# Reading a minibinder interface with the repressor LexA

Let us begin with a phenylalanine, the very last residue of the target chain, around which two binder helices gathered in the starting model. The target was the repressor LexA, and the binder a three-helix protein of 72 residues. Nothing here was measured at the bench: every structure and every effect on binding was a computed prediction.

Target sequence: MDDFYQIIGKNIEKYRKLKRISAEELGRRVGLTKKTIRRYETGEIRIINDRVIAIADALGIDPALLYEGTDIVEPVEELTKLPIVGAVSCGNGVLAYQEIEGYEEVPTSWLNGGEYFFVRARGDSMINARIMDGDLLLIRRQEDVESGEIAAVLIDDEIVLKRVYKTNGTIILQSENPKYQPIVLQKSDMKNVRIIGKLKKVVLNF

Starting binder sequence: QLSNEERREFFKKVISLYLKMIEAIKEGKEGSGEEIISYIKSNKGKIPSYELSRLFRKMRKEEKKLEKKLNQ

The two are predicted to dock like this:
């Protein structure tokens, strides 16, 4: 017997009962009989993916919860909600978020001290780092990075992503796309340019 | 464990298979999720639960677009 469908059925029953919804009422909401709902819950019949999604909607839960414990899902992790930041201000060395575009959750285990935020990738400037338009970029708030690392950089009040190279008192801010010219600065000339964080993870847009 | 590029192509394929199943069901053909599950399993990757949530949100968006097209 394939445990995959038995686990999904067990999760359906679990969350249906937590929501205090009878099998008959759930069936009514999704256009199925009480008997069919019970057959899914026991694993007697295999449930297809669009039925799983419809049932989750009818229960008012995230469909991913119905797949917990199956062999296609990694164990559930504690999540932390982080802001997706569209703009920041820098006054007297203090960075403040000016535009919050939304929130996204990530595993808490990704956050090893410090303050984190998301920036949404725009355009193709980081394509060679496999960062596509619309990806969410997990940034650890910090004022410097090591040579070769990708940083969120504030240039003329705009947040951009650059790979940072440091050599002989020179700082090179390079897009990961040869279409764009690098910005070459002396350490003393970083007047309108400020590193505001280090890229830690990419959350894919697909 | 899949690279980000591999994960992107994997999720695009899963969404494509889902939409194909939805179209088959609308045409009166018997629909099955087994091709999708078989594909997920054959790629040897487990999906983190937070990515599965994102995948479902995307599937729902694409399904709504498809339904709009079919109802025009």

Each design was built from the best one so far, the parent sequence, and compared with it. All mutations were in the binder.

## p.Asn4Trp and p.Leu52Tyr

Asn4, in helix 1, rested against target Leu204, and Leu52, in helix 3, against target Ala64 and Tyr67. The predicted effect of these mutations on binding was negative. No reliable pose emerged. Both side chains grew, so crowding at either site was a plausible cause.

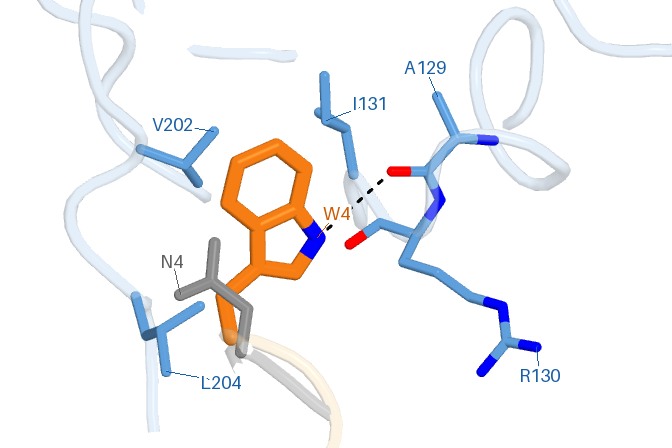
The p.Asn4Trp site, with the old side chain gray, the new one orange, and target residues including Arg130 and Leu204 blue. The close-ups each come from a single predicted structure, whose polar contacts are dashed; the text counts only contacts that most of the models share.

## p.Ser3Gln and p.Arg54Val

Ser3, in the opening loop, grazed target Arg130. Arg54, in helix 3, formed a salt bridge with target Glu104, touched Val203 and hydrogen-bonded to the Leu204 backbone. This design was expected to show weaker binding than the parent sequence. Its placement was uncertain, but valine cannot make arginine's polar contacts, which may explain the loss.

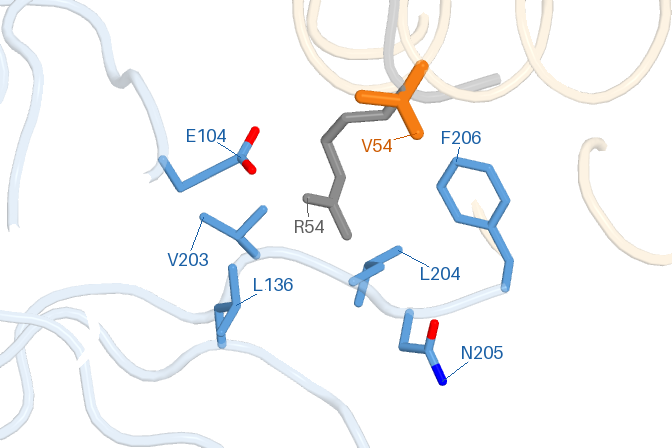
p.Arg54Val laid onto the parent pose, near target Glu104, Val203 and Leu204.

## p.Lys41Ala and p.Tyr50Phe

Lys41, in helix 2, paired with target Asp2 and Asp71 and touched Ile72; Tyr50, in helix 3, lay against target Pro107 and Trp110. Following these mutations, the binder was predicted to bind about as tightly as the parent sequence, which was retained. Ala41 only brushed Ile72, while Phe50 kept both partners and added target Leu79. Apparently the salt bridges and hydroxyl were dispensable, unless a gain offset a loss.

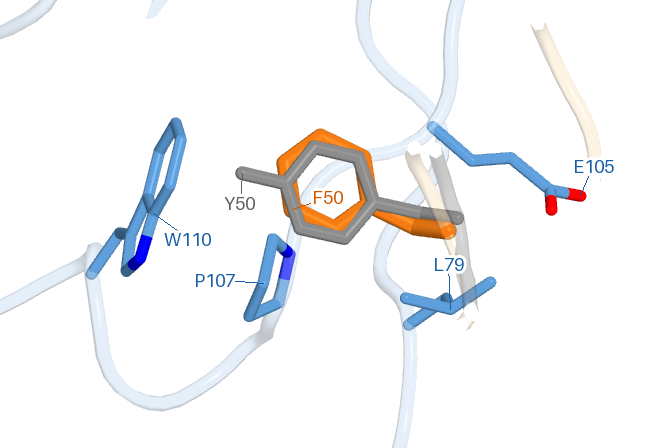
p.Tyr50Phe beside target Leu79, Pro107 and Trp110.

## p.Ile37Lys and p.Ser53Asn

Ile37, in helix 2, leaned on target Phe4, and Ser53, in helix 3, hydrogen-bonded to target Asp62. Introducing these mutations greatly decreased predicted affinity. The complex could not be modelled with confidence. A charge beside the greasy ring, or an amide too long for serine's hydrogen bond, could have been responsible.

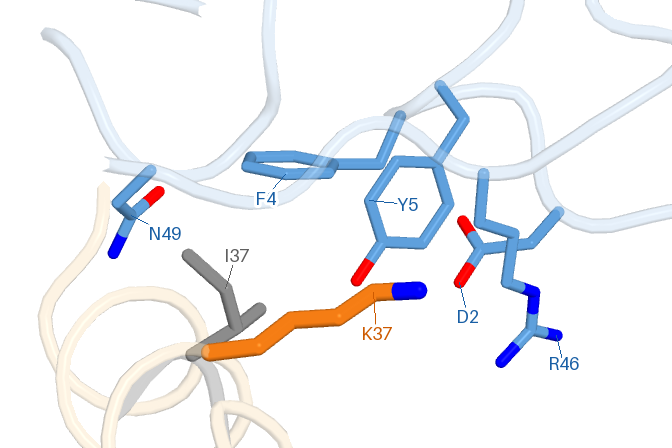
p.Ile37Lys superimposed on the parent pose, near target Asp2, Phe4 and Tyr5.

## p.Lys46Arg and p.Phe56Leu

Loop residue Lys46 ran along target Asp71 through Glu74. Phe56, in helix 3, sat among target Ile53, Pro63, Ala64 and Tyr67. The computed effect on binding was positive, and this design became the parent sequence. Leu56 kept the same partners, the new arginine lost Asp71, and binder Arg7 reached target Leu204. Perhaps leucine fitted this hydrophobic patch more comfortably, though neither mutation was tested alone.

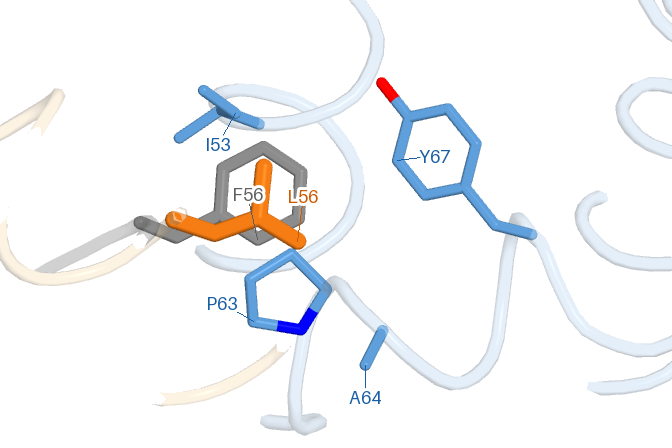
p.Phe56Leu among target Ile53, Pro63, Ala64 and Tyr67.

## p.Arg8Pro and p.Lys41Tyr

Arg8, in helix 1, paired with target Asp135, hydrogen-bonded to the Arg130 and Asn205 backbones, and touched Met132 and Leu204. Binder Lys41 paired with target Asp71 and met Ile72. This design was expected to bind far more weakly than the parent sequence. No trustworthy pose resulted. Proline would remove arginine's bonds and could distort the helix, making it the likelier culprit.

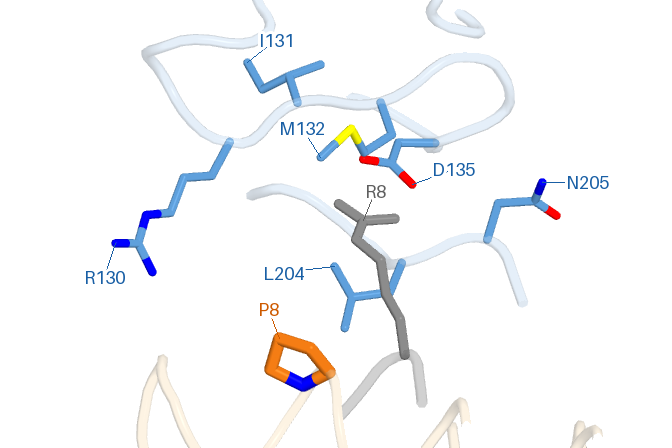
p.Arg8Pro laid onto the parent pose, near target Arg130, Asp135 and Asn205.

## p.Ser53Asp and p.Leu56Phe

Back in helix 3, Ser53 hydrogen-bonded to target Asp62, and Leu56 contacted target Ile53, Pro63, Ala64 and Tyr67. Following these mutations, the binder was predicted to bind much less tightly. Its position was unresolved. Remember that the starting design accommodated Phe56, so suspicion fell mainly on repulsion between the new aspartate and target Asp62.

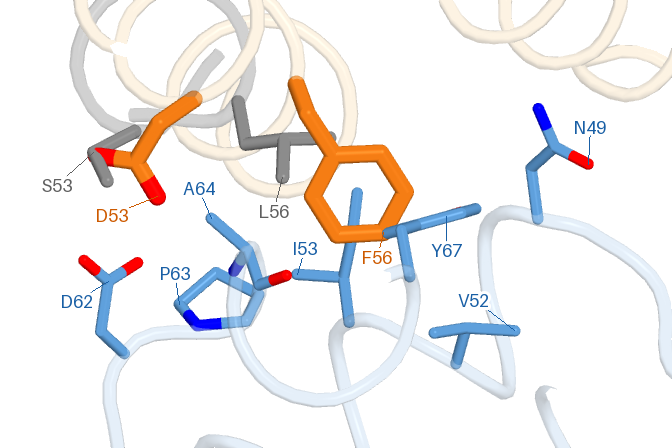
p.Ser53Asp and p.Leu56Phe overlaid on the parent pose, near target Asp62, Pro63 and Tyr67.

## p.Gly31Tyr and p.Arg46Lys

Both positions lay in loops: binder Gly31 scarcely reached target Ile48, and binder Arg46 lined target Ile72, Val73 and Glu74. Introducing these mutations increased modelled affinity, and both were carried forward. The restored lysine regained target Asp71, whereas Tyr31 found no lasting partner in this model. The recovered contact may have helped, but the contributions could not be separated.

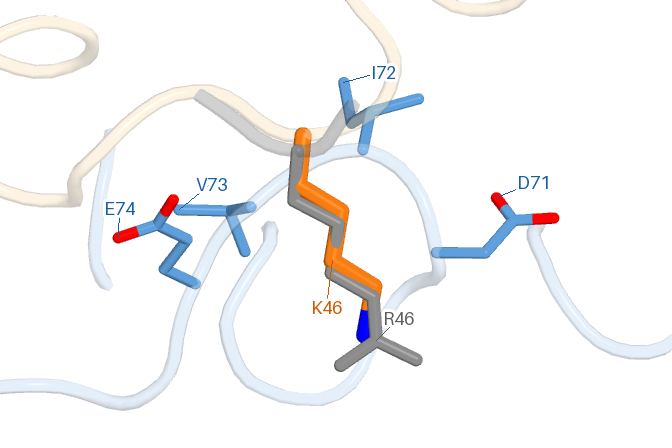
p.Arg46Lys alongside target Asp71, Ile72, Val73 and Glu74.

## p.Ile37Val and p.Ile40Tyr

Both helix 2 isoleucines touched target Ile72, and Ile37 also met target Phe4. The predicted effect on binding was strongly negative. There was no dependable pose to inspect. Trimming one side chain while enlarging its neighbour may have spoiled a close hydrophobic fit.

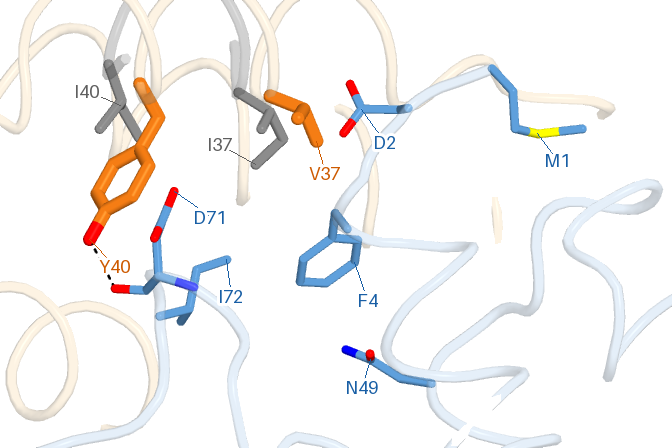
p.Ile37Val and p.Ile40Tyr near target Phe4 and Ile72.

## p.Ile25His and p.Tyr50Asp

Ile25, in helix 1, skimmed target Ile48 and Asp50, while binder Tyr50 rested on target Pro107 and Trp110. This design was expected to show far weaker binding than the parent sequence. His25 held no stable contact, and the new aspartate hardly reached either ring. Binder Glu5 lost its salt bridge to target Arg130, and binder Tyr18 left target Asp50 and Ile53. Since phenylalanine had been tolerated, losing the aromatic ring at position 50 probably mattered.

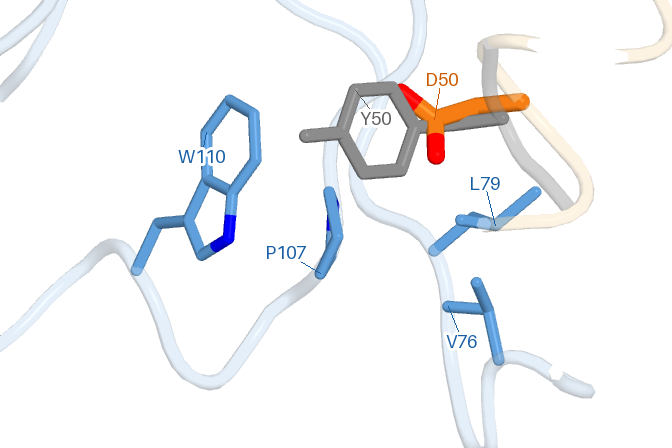
p.Tyr50Asp beside target Pro107 and Trp110.

## p.Arg60Ser

Arg60, in helix 3, touched target Ile53 and paired with target Asp57. Following this mutation, the binder was predicted to bind more tightly, and it became the parent sequence. Ser60 itself only grazed target Asn49 and Ile53, but notice its neighbours. Binder Arg57 took over the salt bridge and met target Pro63, and the binder's Leu56 backbone hydrogen-bonded to target Asn49. A smaller residue seemingly let helix 3 settle differently, outweighing contacts lost by binder Tyr18 and Ile22.

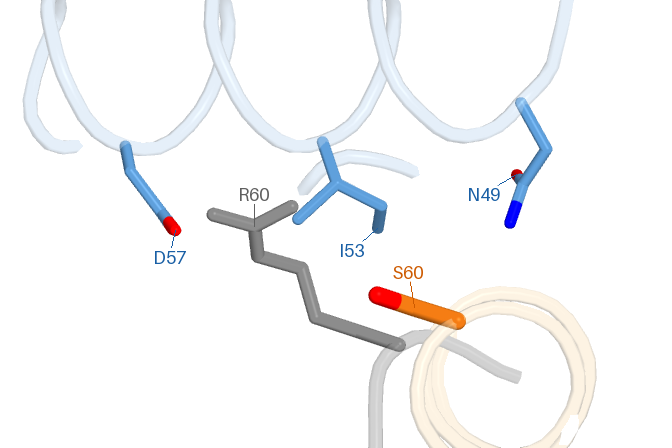
p.Arg60Ser near target Asn49, Ile53 and Asp57.

## p.Asn4Gln and p.Leu55Phe

Asn4 contacted target Leu204, and Leu55, in helix 3, met the target's terminal Phe206. The computed effect on binding was negative. Gln4 shifted to target Arg130 and Val202, while Phe55 stayed on Phe206. Some contacts formed elsewhere, but binder Tyr31 lost one it had acquired with target Ile48. Extra bulk may have nudged the interface, though the contacts gave no clear explanation.

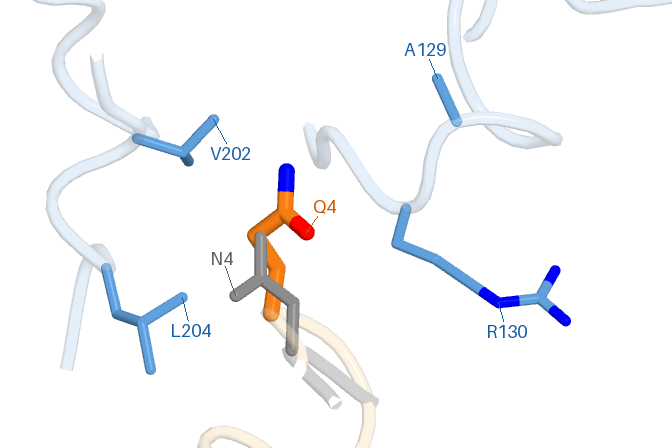
p.Asn4Gln near target Arg130, Val202 and Leu204.

## p.Glu34Tyr and p.Lys46Tyr

Glu34, in helix 2, touched target Met1, and Lys46 followed target Asp71 through Glu74. This design was expected to bind more weakly than the parent sequence. Tyr34 kept Met1 and Tyr46 lost Asp71, while binder Asn4 and Tyr18 gained hydrogen bonds. Arginine had also lost Asp71 in an improved design, so an awkward ring at either position seemed a likelier reason.

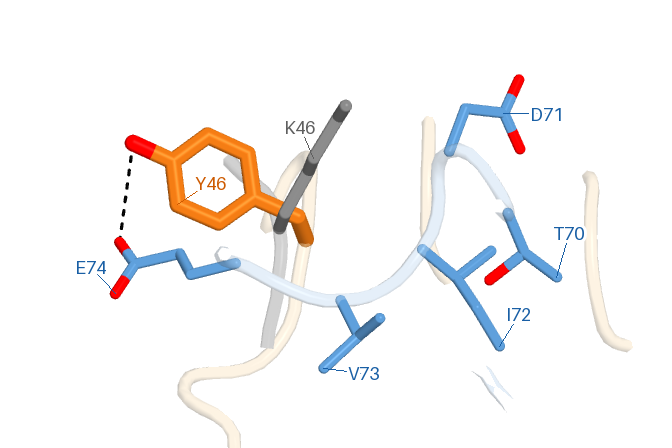
p.Lys46Tyr alongside target Thr70 through Glu74.

## p.Phe11Leu

Phe11, in helix 1, sat against target Phe206. Introducing leucine left predicted affinity essentially unchanged, and the parent sequence stood. Leu11 kept the contact, and binder Arg54 also reached Phe206. Hydrophobic surface apparently sufficed here, with or without a ring.

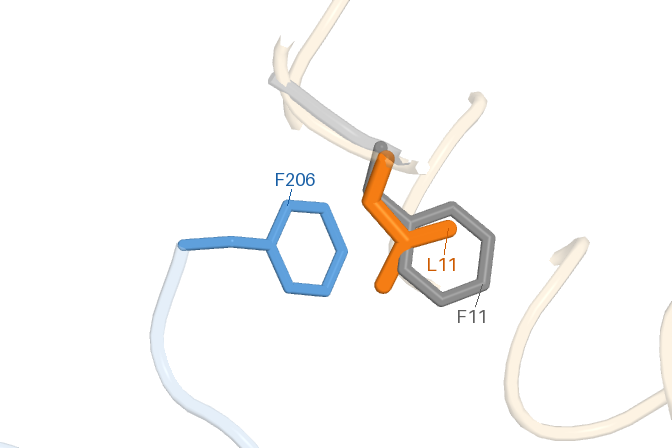
p.Phe11Leu beside target Phe206.

## p.Ile40Val and p.Lys46Glu

Ile40 touched target Ile72, and Lys46 lay along target Asp71 through Glu74. Following these mutations, the binder was predicted to bind about as tightly as the parent sequence, and neither was kept. Val40 still met Ile72; Glu46 retained Ile72 through Glu74 despite bringing a like charge near Asp71. This suggested that packing mattered more than charge at position 46.

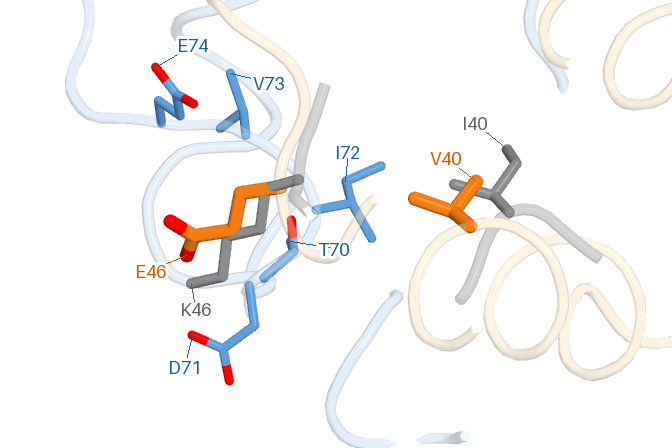
p.Ile40Val and p.Lys46Glu near target Asp71, Ile72 and Glu74.

## p.Tyr18Glu and p.Tyr31Val

Tyr18, in helix 1, touched target Asn49. Tyr31 by now contacted target Ile48 and hydrogen-bonded to the backbone of target Arg46. The modelled effect on binding was neutral, so the parent sequence remained. Glu18 only brushed Asn49, and Val31 had no persistent partner, implying that these tyrosine contacts contributed little.

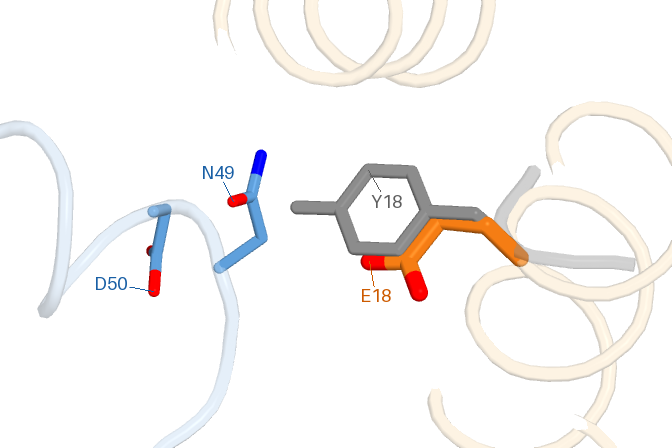
p.Tyr18Glu near target Asn49 and Asp50.

## p.Met59His

Met59, in helix 3, lay against target Asn49. This design was expected to show far weaker binding than the parent sequence. No convincing pose was obtained, leaving the mechanism open. Perhaps a rigid, polar ring could not fit where flexible methionine had.

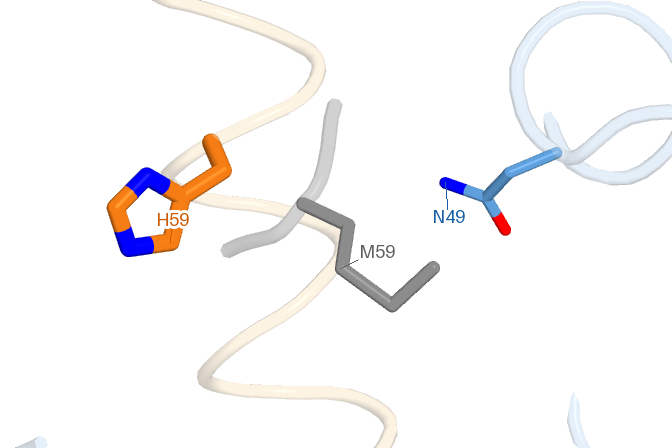
p.Met59His laid onto the parent pose, beside target Asn49.

## The combination of p.Gly31Tyr, p.Phe56Leu and p.Arg60Ser

The best design overall carried these three mutations, with Lys46 back as it began, and its predicted binding was far better than the starting design's.

Final binder sequence: QLSNEERREFFKKVISLYLKMIEAIKEGKEYSGEEIISYIKSNKGKIPSYELSRLLRKMSKEEKKLEKKLNQ

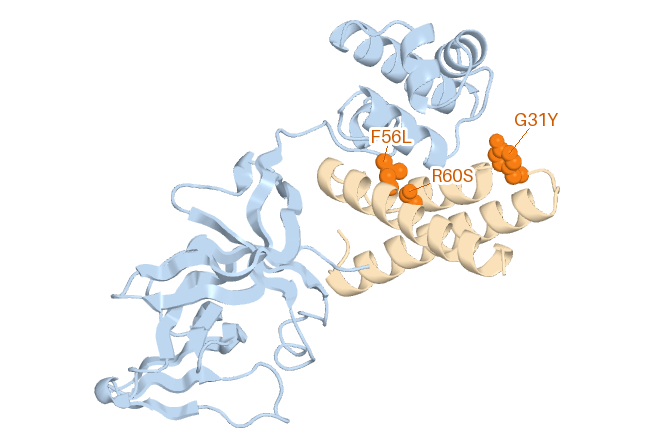
The final complex, with the target pale blue, the binder pale orange, and side chains differing from the start as orange spheres.

So what did this target want? Around its terminal Phe206, the predictions favored hydrophobic binder residues at 11, 15 and 55, with leucine or phenylalanine serving at 11. Nearby, binder Arg8 and Arg54 each joined a target carboxylate and the target backbone. At target Phe4 and Ile72, the favored designs placed aliphatic residues at 37 and 40, while binder Ile47 paired backbone to backbone with target Ile72 and Glu74. Position 46 accepted flexible side chains of either charge.

Along helix 3, the predictions favored an aromatic ring at 50, leucines at 52 and 56, serine at 53, methionine at 59 and a small residue at 60. They argued against histidine at 59 and, less certainly because the mutations came in pairs, against proline at 8, valine at 54, charge at 37, acids at 50 or 53, and extra bulk at 4, 40, 52 or 55.